Client: What is the target?

Consultant: It is DUF724 domain-containing protein 3-like from the plant Mercurialis annua, or possibly one domain of it. The site consists mainly of strands and loops, with a small helical contribution.

Client: The target sequence is: MKFKAGDKVEVCCKQNGYVGSYYEATVVEPLDQDHSYSVRYKYSVEENTSLTEIVPADEVRPPPPPAPGMSPKISGFLRYKAVDAFDGVGWWVGQITRKKGSSQYDVYLTTIGLELTLQSSQLRPHLDWDHNESKWDSRVYR

The starting design, a 67-residue minibinder, is: MRFKLEAFINEDGNLQFDLYEVDDDGNKTEIAEEVFDIDEDEDEDEQIFRKQHKALTPFIDVIFRQQ

In silico complex, binder last:
């Protein structure tokens, strides 16, 4: 799949300790015949002044579509195989371990082995992007 | 072998994140903490939300040293 300037994308972090995290960005320009992209991140940590980065094309994906059949605000997240958890900057893949009240969940972030309590507004269903086929895997339920 | 993060407003009125290591018996040992100033007039959950990434960055380094 090819992206153009102005496209909204997510960058999948490959750095050790950050595998399974995704960062919202906008494509600034394609580079090297679409083998890489200059991207501008939507969110930054205050200690990092650069919002732009050159990333390989295999680390870039389109923003995920809405999950089939349901709004997260209306129904519980326990039905999903996996969720993404937003930490204020990036999304982390995890699994719901327990519902804690009307809008809170315990979530186990599987790539770093960390459990924490999150609000339902910090969650989305996790979908897998197939870079080879340029397709979303819509199998999201347990 | 597992880790747990807990967030709360501490005795000083600041937002605190504690990182625990959890052993096979379920015992928790605090292995790191991060503390941030908060606006007491803002919703606690929203401030936790905005600060989670800042706490996670040093905690990821700690987690990797444990593995």
């Amino acid at each position: 799949m090819k992206f153009k300037a102005g496209d909204k994308v997510e960058v999948c972090c490959k750095q050790n300790g950050y595998v399974g995290s995704y960062y919202e960005a906008t494509v600034v320009e394609p580079l090297d015949q679409d083998h890489s992209y200059s991207v501008r991140y939507k969110y930054s940590v205050e200690e990092n002044t650069s919002l732009t980065e050159i990333v390989p094309a295999d680390e870039v994906r389109p923003p995920p579509p809405p999950a089939p059949g349901m709004s997260p605000k209306i129904s519980g997240f326990l039905r999903y195989k996996a969720v993404d958890a937003f930490d204020g900057v990036g999304w982390w893949v995890g699994q719901i371990t327990r519902k804690k009240g009307s809008s809170q969940y315990d979530v186990y972030l599987t790539t770093i082995g960390l459990e924490l309590t999150l609000q339902s507004s910090q969650l989305r269903p996790h979908l897998d992007w197939d870079h080879n086929e340029s397709k979303w895997d819509s199998r999201v339920y347990r | 072998m597992r880790f747990k993060l807990e967030a709360f407003i501490n005795e000083d009125g600041n937002l605190q994140f504690d990182l625990y290591e959890v052993d096979d018996d379920g015992n928790k040992t605090e292995i790191a903490e991060e503390v941030f100033d908060i606006d007491e007039d803002e919703d606690e959950d929203e401030q936790i939300f905005r600060k989670q990434h800042k706490a996670l960055t040093p905690f990821i380094d700690v987690i990797f040293r444990q593995q």

How do they fit together?

Consultant: Everything I say about structures and binding comes from computational prediction, not measurement. The binder's first strand pairs with the target's backbone at G113 and E115. Its helix runs past the target's Q122, the loop around D87, and W92, reaching N16 and G17. Each mutant is compared with the reference, the best design so far.

Client: What does L5M do in the binder's first strand?

Consultant: It is predicted to bind more tightly and becomes the reference. Like leucine, methionine touches the target's L116 and makes a backbone hydrogen bond with E115. Its flexible, unbranched side chain may fit better, but the unchanged contacts don't explain the gain.

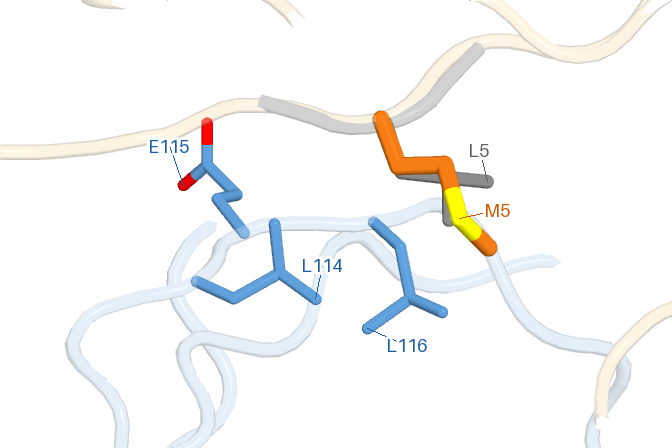
L5M beside target L114, E115 and L116, with the old side chain gray, the new one orange and target residues blue. In every panel, a dashed line is a polar contact in that particular model; only those that persist from model to model count as bonds in the text.

Client: And R2H, on the same strand?

Consultant: Predicted binding is essentially unchanged, so the reference stays. Arginine only grazes the target's Y108 and G113. Histidine rests against Y108, and the binder's K4 meets E115, without evident benefit.

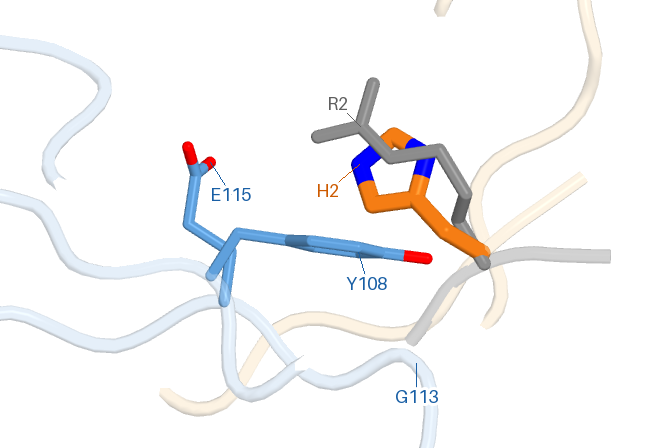
R2H with target Y108, G113 and E115.

Client: What about H53F with I63L, both in the helix?

Consultant: This mutant is predicted to bind far more weakly and is dropped. In the reference, H53 hydrogen-bonds to the target's D87 and touches V45 and V89, while I63 touches L114. The mutant has no reliable modelled placement, so I can't describe new contacts or blame either substitution alone.

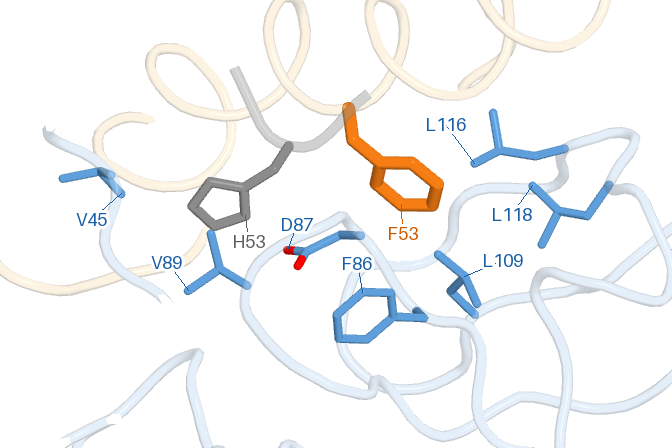
H53F with nearby target residues, including V45, F86, D87 and V89.

Client: How does F49Y fare in the helix?

Consultant: It is predicted to bind about as tightly as the reference and is not kept. Phenylalanine lies against the target's F86, G88 and Q122. Tyrosine, with its added hydroxyl, keeps Q122 but exchanges the others for Q119, apparently an even trade.

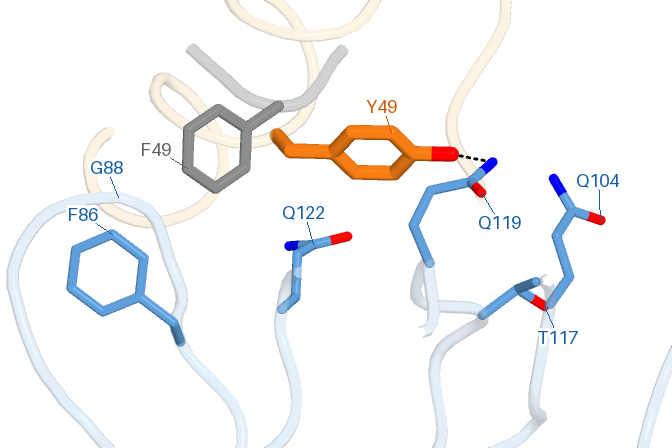
F49Y with target F86, G88, Q119 and Q122 among the residues drawn.

Client: What about R2M?

Consultant: Predicted binding holds steady, and R2 stays. Methionine lies against the target's Y108 and E115, where arginine makes only glancing contact with Y108 and G113. Arginine's charge seems dispensable.

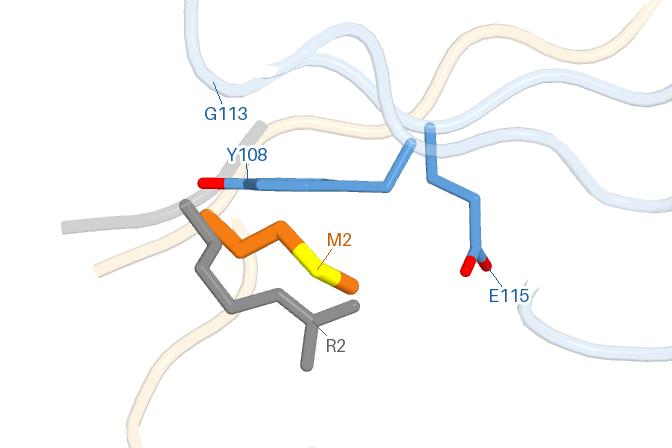
R2M with target Y108, G113 and E115.

Client: And I63A, late in the helix?

Consultant: It is predicted to bind more weakly, so I63 remains. Alanine loses isoleucine's contact with the target's L114. The binder's F3 also loses L114 and its backbone bond to G113, and Q52 loses its hydrogen bond to Q122. K4 gains a salt bridge with D106 but approaches the like-charged K100. I infer that isoleucine's nonpolar bulk helps seat both strand and helix.

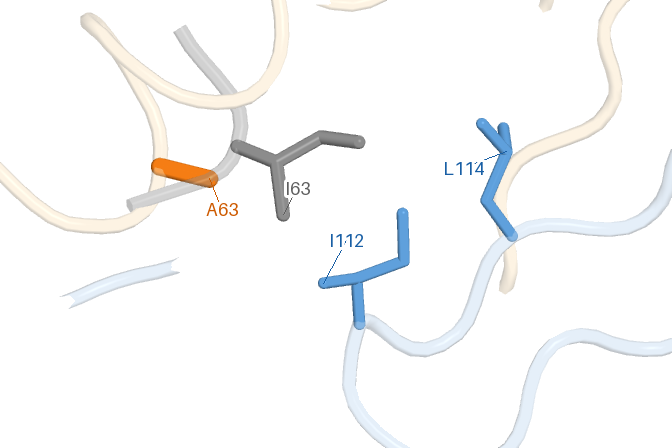
I63A with target I112 and L114.

Client: What happens with M5I and F49L together?

Consultant: The pair is predicted to bind more weakly and is discarded. Isoleucine keeps the backbone bond to the target's E115 but touches L114 instead of L116. L49 retains phenylalanine's partners and adds D87. The binder's R50 gains a salt bridge with E47, while Q52 loses its bond to Q122. This mutant alone can't separate the substitutions.

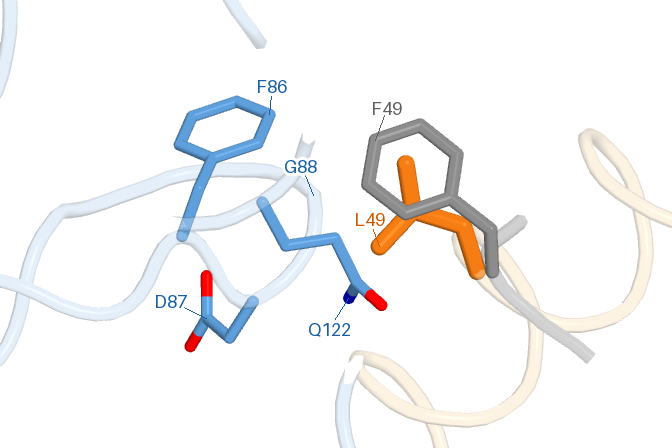
F49L in the double mutant, with target F86, D87, G88 and Q122.

Client: And F49L by itself?

Consultant: Alone, it is predicted to bind more tightly, making it the new reference. Leucine gives up the target's F86 but keeps G88 and Q122, while the binder's M5 gains L114 and Q52 gains D87. A smaller side chain may let the helix settle better. This also implicates M5I in the previous loss, perhaps because branching near the backbone hinders contact with L116.

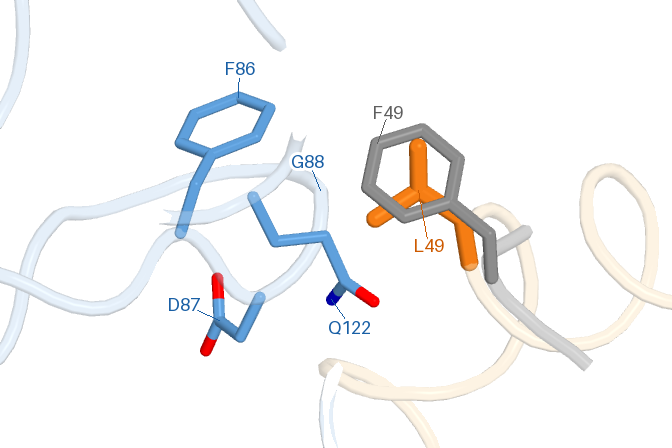
F49L with target F86, D87, G88 and Q122.

Client: What does Q66N do at the helix's end?

Consultant: It makes no appreciable difference to predicted binding and is not adopted. Neither amide side chain contacts the target consistently. The binder's H53 loses touch with V45, at no apparent cost.

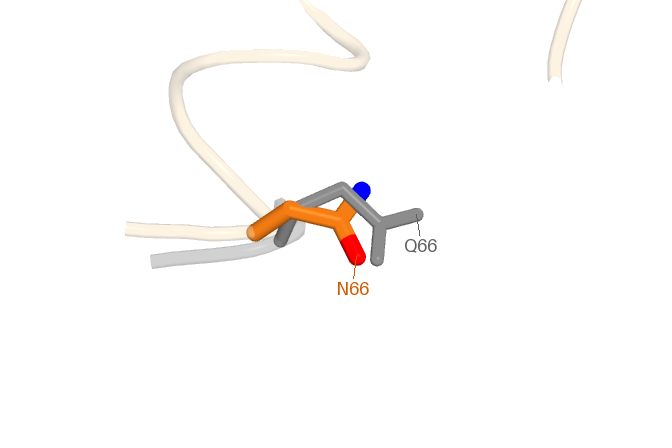
Q66N, with no target residue close enough to draw.

Client: How about L56H, also in the helix?

Consultant: The mutant is predicted to bind more weakly, so L56 stays. Leucine rests against the target's W92. Histidine keeps that contact and adds a hydrogen bond to D87. That bond may not repay the cost of fitting a rigid, polar ring into partly nonpolar surroundings.

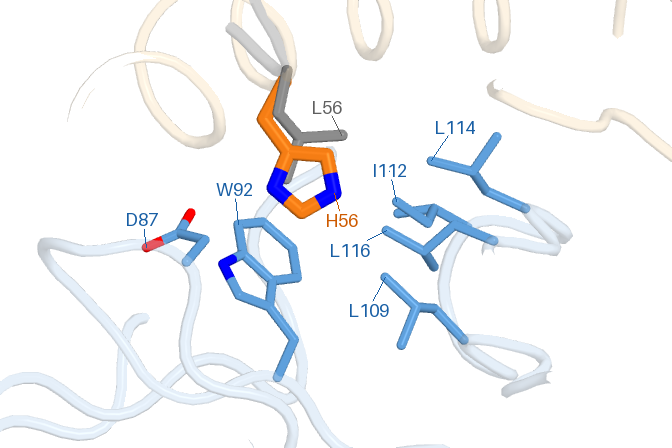
L56H with its target neighbours, including D87, W92 and L114.

Client: And F3L, in the first strand?

Consultant: Predicted binding is much the same, and F3 is retained. Leucine keeps the backbone bond to the target's E115 but loses the one to G113 and the contact with L114. A new salt bridge between the binder's R2 and E115 may compensate.

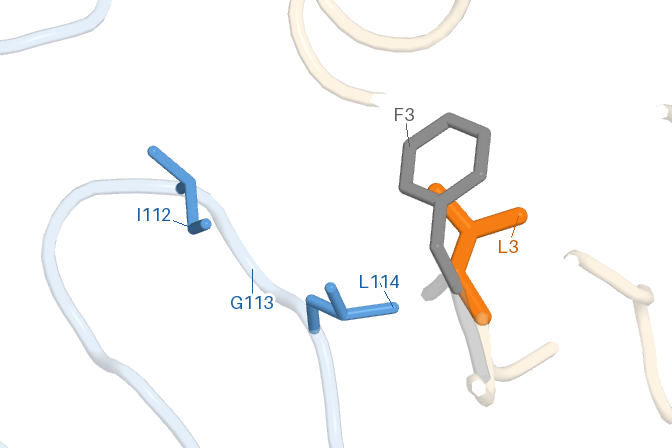
F3L with target I112, G113 and L114.

Client: What about combining R2Y and L49A?

Consultant: Together they are predicted to bind more tightly, and both enter the reference. Y2 lies against the target's E115, whereas arginine only brushes G113. A49 keeps Q122 and loses G88. The binder's K4 gains a salt bridge with E115, D45 reaches Q119, and H53 meets G88. However, H53 loses V45 and its side-chain bond to D87, and F64 loses G17. Neither substitution can take sole credit.

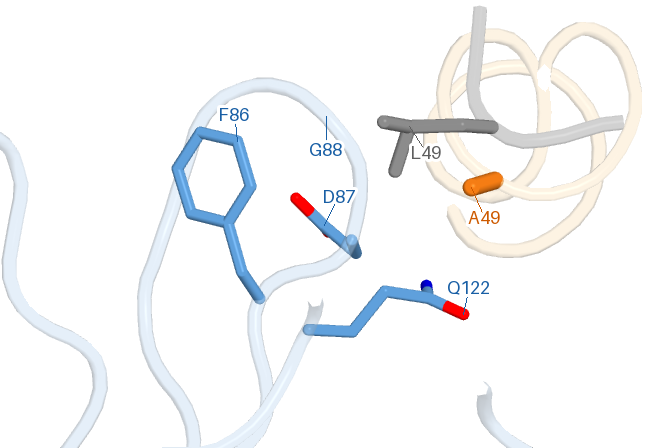
L49A in the double mutant, with target F86, D87, G88 and Q122.

Client: How does H53M fare?

Consultant: It is predicted to bind more weakly and is set aside. Methionine still touches the target's D87 and G88 and adds F86, but loses V89 and the backbone bond to D87. Despite new helix contacts with L116, T117 and Q119, the binder's K4 loses its salt bridge and M5 loses L114. This suggests the binder shifts away from a favorable position.

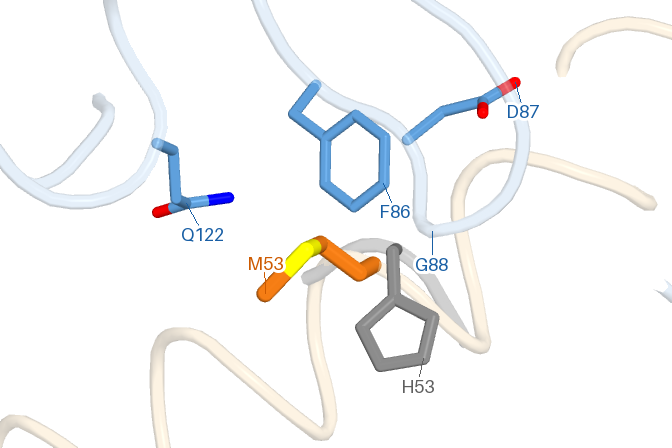
H53M with target F86, D87, G88 and Q122, the old binder laid onto the new pose.

Client: And H53Y?

Consultant: This one is predicted to bind about equally well, leaving H53 in place. Tyrosine preserves the backbone bond to the target's D87 and the contacts with G88 and V89, and adds V45. The binder's F64 trades N16 for G17 and I112. A ring with a polar group may suit this loop, and bulk alone seems unlikely to explain the outcome of H53F with I63L.

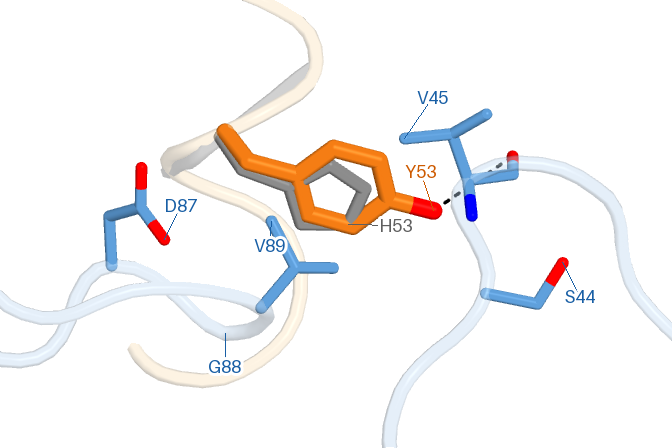
H53Y with target S44, V45, D87, G88 and V89.

Client: What does L56F do?

Consultant: It is predicted to bind more weakly, and leucine stays. In this reference L56 touches the target's D87, and phenylalanine adds W92, L109 and L114. Yet the binder's M5 loses L114, I60 loses I112, and Q52 loses its bond to Q122. As with histidine, a rigid ring may fit poorly here, despite making more contacts of its own.

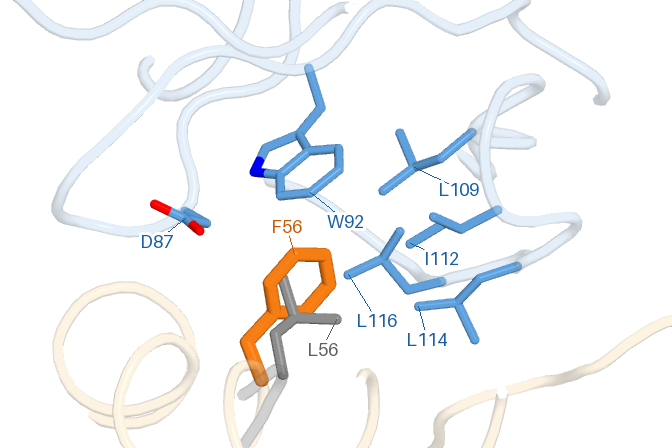
L56F with target D87, W92, L109, I112, L114 and L116.

Client: And A49F?

Consultant: With phenylalanine restored, the mutant is predicted to bind more weakly, so A49 stays. The ring adds the target's F86 and G88 to alanine's Q122 contact, and the binder's H53 regains V45 and its side-chain bond to D87. But M5 loses L114, D45 loses Q119, and Q52 loses D87. This mirrors F49L and again suggests that bulk here hinders the wider fit.

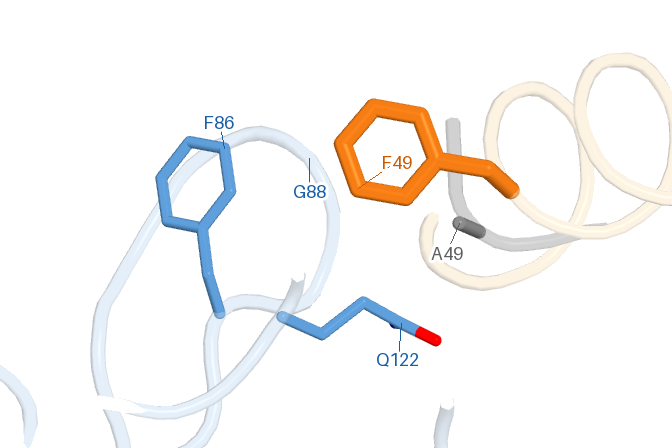
A49F with target F86, G88 and Q122.

Client: Which design is best overall?

Consultant: The one carrying R2Y, L5M and F49A, which is predicted to bind far more tightly than the start and has a confidently modelled interface.

Its sequence is: MYFKMEAFINEDGNLQFDLYEVDDDGNKTEIAEEVFDIDEDEDEDEQIARKQHKALTPFIDVIFRQQ

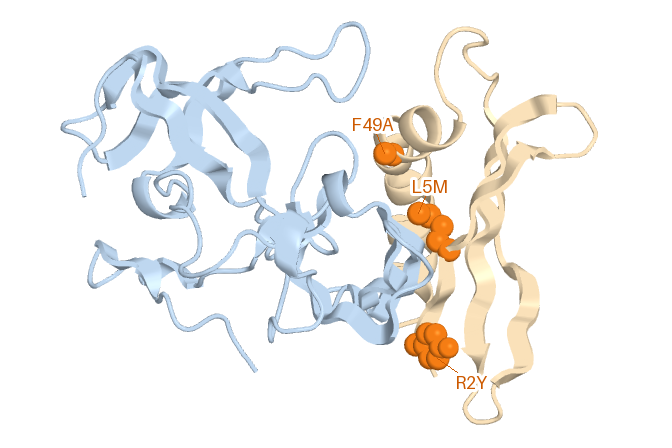
The final complex, with the target pale blue, the binder pale orange and side chains that differ from the start as orange spheres.

Client: What does this target want from a binder?

Consultant: The predictions favor a strand paired with the target's E115 backbone, with methionine at binder position 5 against L114 and L116. Position 3 accepts phenylalanine or leucine, while positions 2 and 66 appear tolerant.

Along the helix, they favor alanine or leucine at 49 near the target's Q122, histidine or tyrosine at 53 against the D87 loop, leucine at 56, and isoleucine at 63 against L114. The binder's Q52, I60 and F64 also carry contacts, though no substitution tests them.

They argue against rings at 49 and 56, methionine at 53, alanine at 63, H53F combined with I63L, and probably isoleucine at 5. Extra contacts at one position do not reliably improve predicted binding, especially when others are lost elsewhere.